Substitutions in an antibody Fv modelled against a FeoA-like protein

The target, from a Burkholderiales ferrous iron transporter FeoA-like domain-containing protein, has the sequence: MLLNDLPDGAHATVTRVVSSSKEVDAVSLRRLAELGFIPGEPVQLLRRGPGGREPLAVLIGDTMFGLRLLEAQCVEVSVEARAA

The starting antibody Fv has the sequence: VH: QVQLVQSGAEVKKPGASVKVSCKASGYGALTDPIHWVRQAPGQGLEWMGWIYIIHGEKNYAQKVQGRVTMTADTSTSTAYMDLRSLRSDDTAVYYCARPDDEEGLPVWGQGTTVTVSS VL: DIVMTQTPLSLSVTPGQPASISCKSSQSLVDEFGDNVLYWYLQKPGQPPQLLIYEASNRFSGVPDRFSGSGSGTDFTLKISRVEAEDVGIYYCMQMAQEPSTFGQGTKVEIK

Predicted complex (target, then binder):
């Protein structure tokens, strides 16, 4: 699933960062990796902006970033099933 | 290509409720929010809120909060807007719309006319 | 709430002549990315609104190049370089910079 598919407040783990749009270039993908969006990294979607769109306020490591929707769509994540 | 198809026109009395459906089809139909916008006869457009079909997160405009419930059925890719305690000034065409990338609301349903009259 | 004010509210245009519609917002529509979260729609009689311009100045796919948008911050303009019969309808600006999303009152464009 993609980072932008998560509900507000959800925790997930980054699985990979790939282009999902022709408008996102290699420089932008490298920037996401430099910000900490790398496989295995825990991530939290804190909230969405107006209209349920951008910015997506995302916590990675201990740092909050505001992502564009196109950027969030490049981040694949996995949500672990809750242990009962 | 996303397409939005809405339920048919409704005639209601004051105090009743109405439930309008919006079936989404095409790529990404479940993962973008569905917005609801209404237009009273001869009037402008009024945003009512949005709902994500996939997880049910929603937000309502303050003016209709308390009377509106937005729900979704993931299995049929359908969003619903239920407006209760209808008043004559709820007479309007009700549209669903969805975003696409940076383009705001490029995709609109055909509209559902709701008439509230005594 | 962000109030969107359109002028004029009605416009009667000779075919082939230019038209200009102003949209002013009560607050800046610039988001944290520097984009103007302002949209222009045309609503023809009996139809849903159709998108013309997104993010103040970008033409939506299939929109003729006689339509152009400009402006930033709180002042925005839609221009039609040569009005055609098919351009008749009500034009709305919309903001999505802040909830609730709000529309201008509409500008009715007619051919005289």
């Amino acid at each position: 699933m993609l980072l932008n598919d998560l509900p507000d407040g959800a925790h997930a783990t980054v699985t990979r960062v790939v282009s999902s749009s022709k408008e996102v270039d290699a420089v932008s993908l490298r920037r996401l990796a430099e910000l900490g969006f790398i496989p295995g990294e825990p991530v939290q979607l804190l909230r969405r902006g107006p209209g349920g769109r951008e910015p997506l306020a995302v916590l990675i490591g201990d740092t909050m970033f505001g992502l564009r929707l196109l950027e969030a769509q490049c981040v694949e994540v996995s949500v672990e099933a809750r242990a009962a | 290509q996303v397409q939005l198809v809405q339920s048919g026109a409704e005639v209601k009395k004051p105090g009743a409720s109405v439930k309008v459906s919006c079936k989404a089809s095409g790529y990404g139909a479940l993962t973008d929010p569905i917005h609801w916008v209404r237009q009273a006869p001869g009037q402008g457009l009024e945003w009512m809120g949005w709902i994500y079909i996939i997880h049910g997160e929603k937000n309502y405009a303050q003016k209709v909060q308390g009377r509106v419930t937005m729900t979704a059925d993931t299995s049929t890719s359908t969003a619903y807007m239920d407006l209760r305690s209808l008043r004559s000034d709820d007479t309007a065409v009700y549209y669903c719309a969805r975003p696409d990338d940076e383009e705001g609301l490029p995709v609109w349903g055909q509209g559902t006319t709701v008439t509230v009259s005594s | 709430d962000i109030v969107m004010t359109q002028t004029p509210l009605s416009l009667s245009v000779t075919p082939g002549q230019p038209a200009s519609i102003s949209c002013k917002s009560s607050q800046s529509l610039v988001d944290e990315f520097g984009d103007n979260v302002l949209y222009w729609y045309l609503q023809k009689p009996g139809q849903p609104p159709q998108l013309l311009i997104y993010e103040a100045s970008n033409r939506f796919s299939g929109v003729p190049d006689r339509f152009s948008g400009s402006g930033s911050g709180t002042d925005f303009t839609l221009k039609i370089s040569r009005v055609e019969a098919e351009d008749v309808g009500i034009y709305y600006c919309m903001q999505m910079a802040q909830e609730p999303s709000t529309f201008g009152q509409g500008t009715k464009v007619e051919i005289k």

The site centres on a target loop running from G49 to P55, together with R48, the stretch from G66 to L69 and a patch from D5 to D8. Antibody residues are marked HC (heavy chain) or LC (light chain) and are numbered sequentially along each chain. All structures and outcomes here are computed predictions, and none comes from a binding experiment. Each mutant is made from the baseline, the best design so far, and compared with it. The first baseline is the starting Fv, which the model cannot place reliably on the target.

The first mutant combines HC H to K at position 55 with LC E to L at position 32, and predicted binding is weaker. Both substitutions make the binding loops more positive overall, but with neither design reliably placed, no contact explains the result.

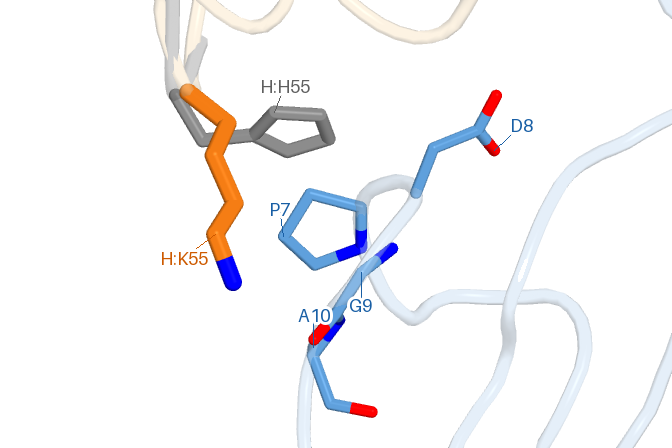
HC H to K at position 55 near target P7, D8, G9 and A10, with the old binder laid onto the new pose, the old side chain gray, the new one orange and target residues blue. These views use one predicted model apiece and draw its polar contacts as dashes; the discussion ignores those that don't recur across predictions.

With HC H to T at position 35 and LC F to E at position 33, predicted affinity falls. Two rings give way to a small polar side chain and an acid, and the binding mode remains unresolved.

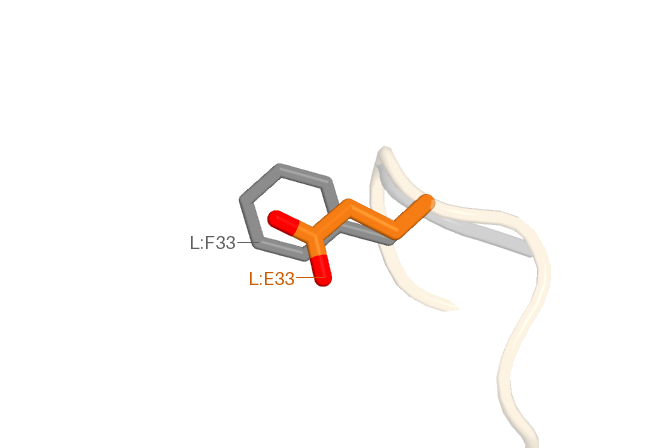
LC F to E at position 33, with the old binder laid onto the new pose and no target residue close enough to draw.

Changing LC F to N at position 33 alone is predicted to weaken binding. The aromatic ring is thus preferred to a small amide, although the uncertain structures cannot show why.

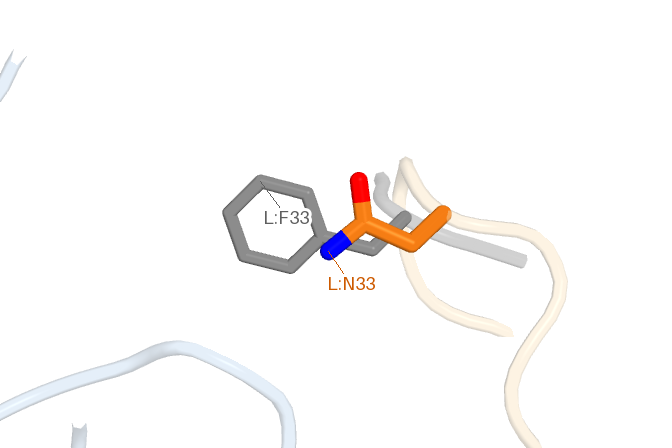
LC F to N at position 33, with the old binder laid onto the new pose and no target residue in range.

When HC W to N at position 50 accompanies LC D to Y at position 35, the modelled interaction gets weaker. One chain loses an aromatic side chain and the other gains one, without producing a dependable complex.

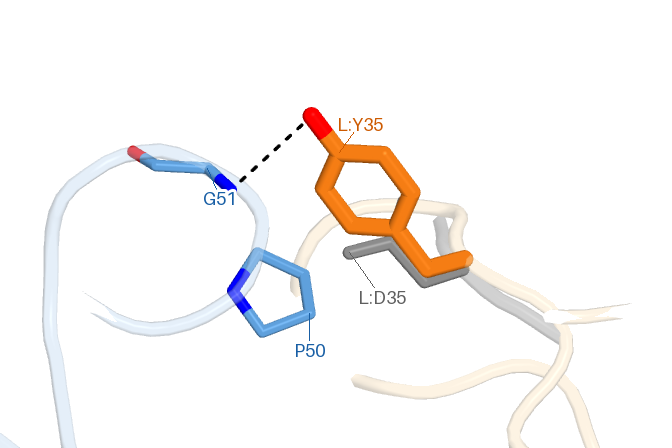
LC D to Y at position 35 near target P50 and G51, with the old binder laid onto the new pose.

For HC W to I at position 50 with LC A to Q at position 97, predicted binding is reduced. Isoleucine is hydrophobic but lacks the broad face of tryptophan. There are again no trustworthy contacts to interpret, and the starting Fv remains the baseline.

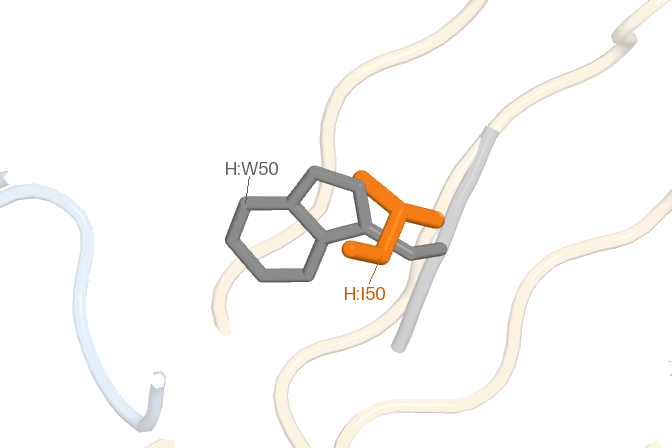
HC W to I at position 50, with the old binder laid onto the new pose and no target residue nearby.

The single substitution HC E to T at position 57 is predicted to strengthen binding. The Fv now takes up a defined position, with HC T57 in CDR-H2 resting against target D8. A glutamate here would bring its negative charge near that aspartate, so the shorter, neutral threonine plausibly relieves a repulsion. This mutant becomes the baseline.

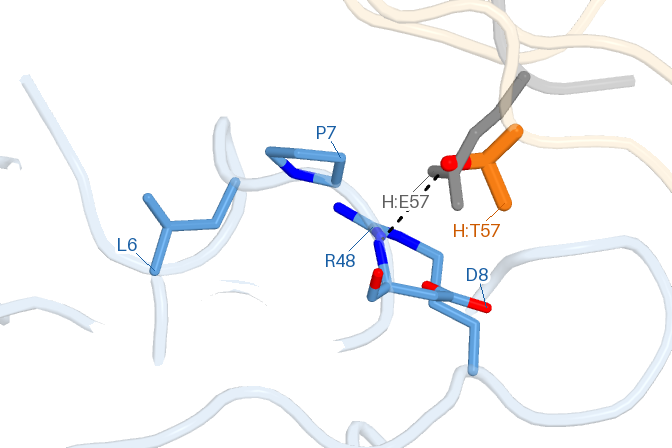
HC E to T at position 57 with target L6, P7, D8 and R48.

Pairing HC E to G at position 102 with LC F to E at position 33 makes predicted binding much weaker. In the baseline, HC E102 only grazes target R53, whereas LC F33 lies against target E54, P55, L67 and R68 and hydrogen bonds to R68 through its backbone. The mutant can no longer be placed reliably. Replacing a well-packed ring with an acid beside target E54 is a likely cause, though glycine may also loosen CDR-H3.

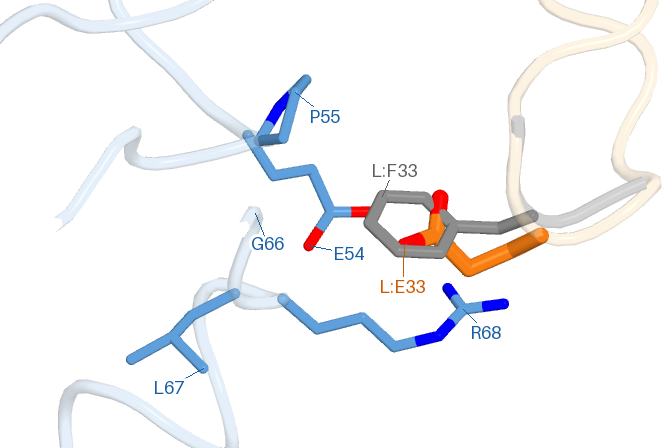
LC F to E at position 33, laid onto the baseline pose, with target E54, P55, G66, L67 and R68.

With HC W to Q at position 50 and LC F to Y at position 33, predicted affinity falls steeply. The baseline's HC W50 covers target G51 and G52, whose lack of side chains lets a flat ring approach the backbone. Glutamine gives up that ring, while tyrosine adds a hydroxyl at a closely packed position. Either could explain why the mutant has no settled binding mode.

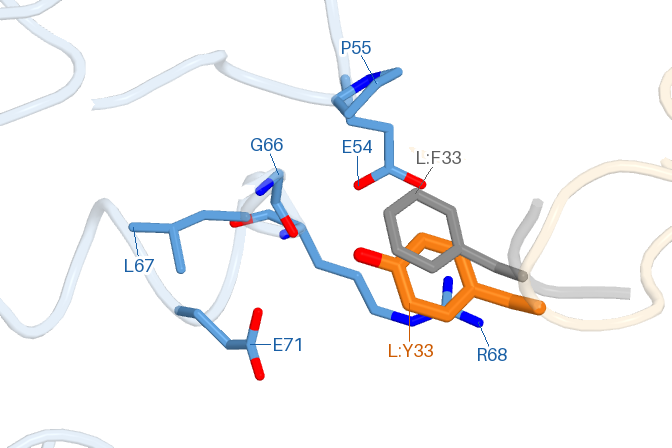
LC F to Y at position 33, laid onto the baseline pose, with target E54, P55, G66 to R68 and E71.

Combining HC Y to I at position 52 with LC M to L at position 96 makes the modelled interaction much stronger. HC Y52 packs against target R48 and G52 and hydrogen bonds to R48 and the G52 backbone, and isoleucine keeps only the R48 packing. However, LC L96 sits firmly against target P50 and G51, which methionine merely brushes, and HC P33 gains contact with target G51 and G52. A closer fit around the loop appears to outweigh the lost hydrogen bonds, though the two substitutions cannot be credited separately. Both are carried forward.

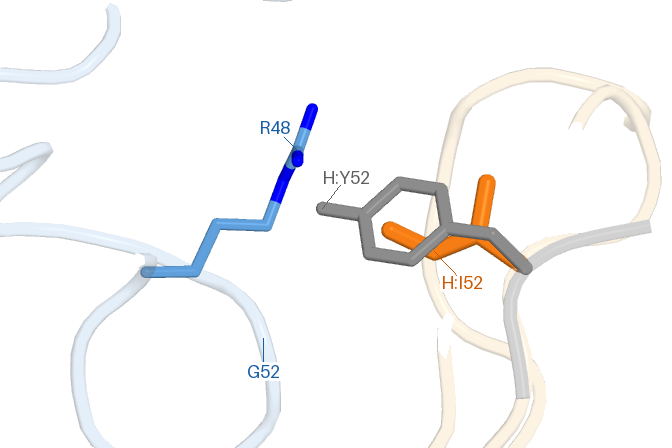
HC Y to I at position 52 with target R48 and G52.

In CDR-H3, HC P to L at position 99 is joined by HC D to N at position 101, and predicted affinity rises sharply. The proline has no consistent target contact, while leucine lies against target R53. The aspartate only skims target L69, while asparagine packs against target E54 and L69, hydrogen bonds to the side chain and backbone of E54, and uses its own backbone to bond to R53. Target R53 also gains a salt bridge with LC D31 and packing from LC V37 and LC L96, although HC P33 loses target G51. The pair probably helps by enclosing the arginine and giving the adjacent glutamate a neutral hydrogen bond donor. Both substitutions enter the baseline.

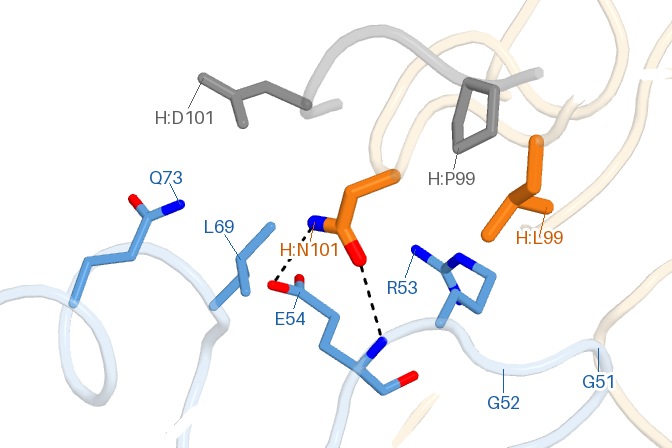
HC P to L at position 99 and HC D to N at position 101 with target G51 to E54, L69 and Q73.

Predicted binding for LC Y to K at position 39 with LC A to I at position 97 is greatly reduced. Lysine loses the tyrosine's faint contact with target R53, and isoleucine, like alanine, hardly reaches target P50. Elsewhere, HC D100 gains a salt bridge to target R53, but that arginine loses its packing with HC L99 and its bond to the HC N101 backbone, and HC T57 leaves target D8. A positive charge near the arginine may disturb its pocket.

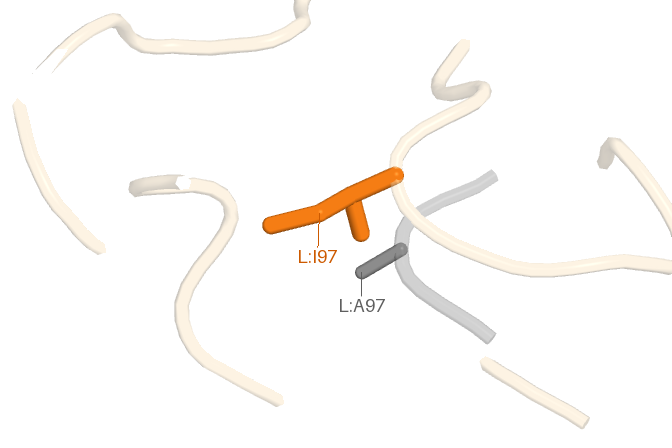
LC A to I at position 97, with no target residue close enough to draw.

Together, HC I to W at position 52 and LC E to T at position 99 are predicted to weaken binding. Tryptophan meets target R48 as isoleucine does, gaining no partner for its bulk. LC E99 packs against target P50 and hydrogen bonds to the target G51 backbone, but the shorter threonine makes only marginal contact with either. LC L96 also loses those two residues and HC T57 loses target D8, while HC L99 gains target G52. A looser hold on the loop is a reasonable explanation.

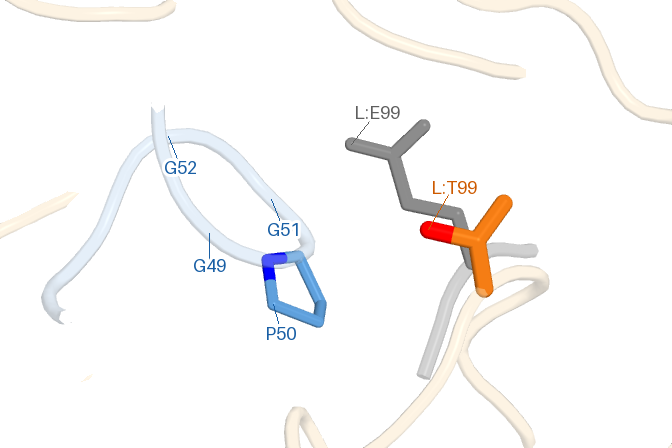
LC E to T at position 99 with target G49, P50, G51 and G52.

When LC V to T at position 37 is paired with LC Y to K at position 39, the modelled interaction gets much weaker. Valine packs against target R53 and tyrosine grazes it, but neither replacement holds a target contact. Once more HC D100 forms a salt bridge with target R53, while the HC L99 packing, the HC N101 backbone bond and the HC T57 contact disappear. New contacts of HC P33 with target G51 and LC F33 with target G66 do not compensate. The repeated pattern points to the shared lysine, although it is not tested alone.

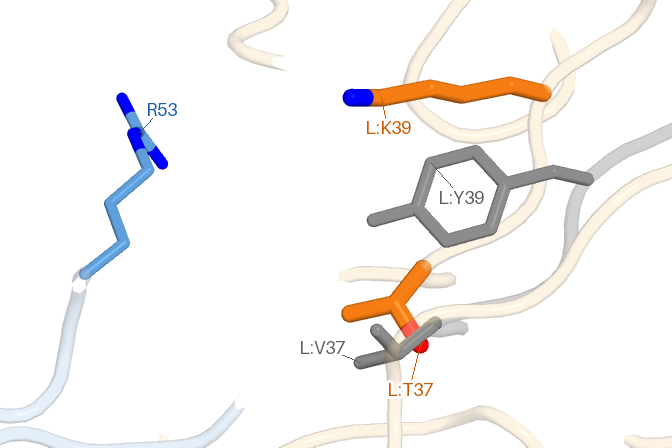
LC V to T at position 37 and LC Y to K at position 39 with target R53.

With HC H to N at position 55 and HC N to D at position 101, predicted affinity falls. HC N55 retains the histidine's packing against target P7 and adds hydrogen bonds to the backbone of target D5 and L6. HC D101 keeps most of the asparagine's contacts, but the hydrogen bond to the target E54 side chain becomes a close approach of two negative charges. That repulsion probably outweighs the gains, even though LC D31 no longer crowds the same glutamate. LC L96 also loses contact with target P50.

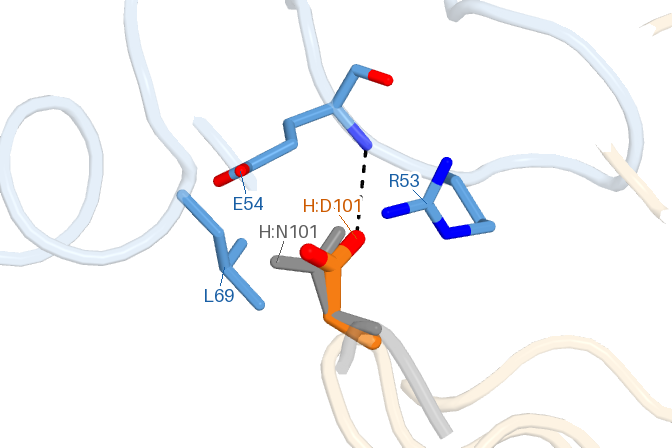
HC N to D at position 101 with target R53, E54 and L69.

For HC H to V at position 55 with LC A to Y at position 97, predicted binding is much weaker. In the baseline, HC H55 rests on target P7 and LC A97 lies just within reach of target P50. The mutant has no reliable placement, so its contacts cannot show whether losing the histidine or adding a bulky tyrosine matters more.

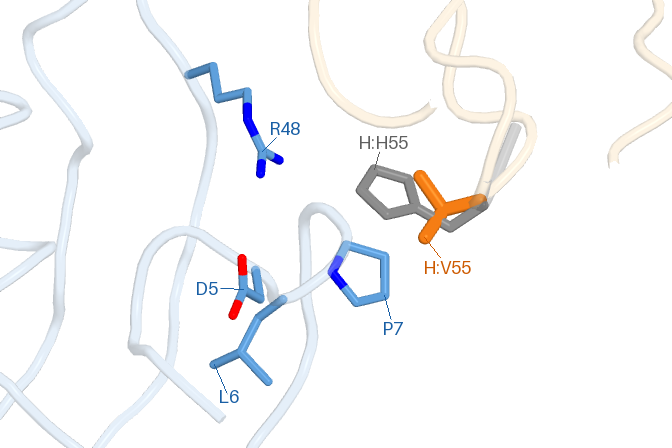
HC H to V at position 55, laid onto the baseline pose, with target D5, L6, P7 and R48.

The best design overall differs from the starting Fv in carrying HC I52, T57, L99 and N101 together with LC L96. Its predicted binding is much stronger than that of the start, and its interface is modelled with confidence.

Its sequence is: VH: QVQLVQSGAEVKKPGASVKVSCKASGYGALTDPIHWVRQAPGQGLEWMGWIIIIHGTKNYAQKVQGRVTMTADTSTSTAYMDLRSLRSDDTAVYYCARLDNEEGLPVWGQGTTVTVSS VL: DIVMTQTPLSLSVTPGQPASISCKSSQSLVDEFGDNVLYWYLQKPGQPPQLLIYEASNRFSGVPDRFSGSGSGTDFTLKISRVEAEDVGIYYCMQLAQEPSTFGQGTKVEIK

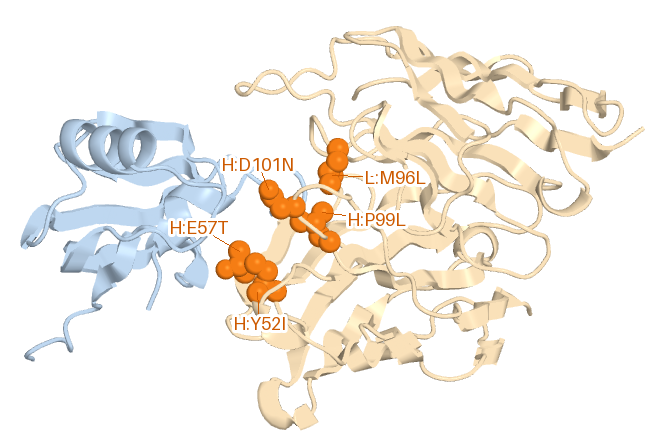
The whole final complex, with the target pale blue, the binder pale orange and the side chains that differ from the start as orange spheres.

The predictions favor a binder that fits closely around the target loop from P50 to P55. Target P50, G51 and G52 are met by flat or nonpolar side chains at HC W50, HC P33 and LC L96, with hydrogen bonds from HC H35 and LC E99 to the G51 backbone. Target R53 is best served by aliphatic packing from HC L99, LC V37 and LC L96, plus salt bridges from LC D31 and LC E55. Target E54 is matched by a neutral amide at HC 101 and a phenylalanine at LC 33, which also covers target P55 and R68, while LC D35 pairs with R68. At the edge of the site, the preferred design has an aliphatic HC I52 against target R48, HC H55 against target P7 and a small, neutral HC T57 against target D8.

The predictions disfavor acids at HC 57, HC 101 and LC 33, which face acidic target residues, and lysine at LC 39 near target R53. They also count against replacing HC W50 or LC F33, shortening LC E99 or enlarging LC A97. Only the preferences for threonine over glutamate at HC 57 and phenylalanine over asparagine at LC 33 rest on single substitutions; the others are inferred from paired substitutions and modelled contacts.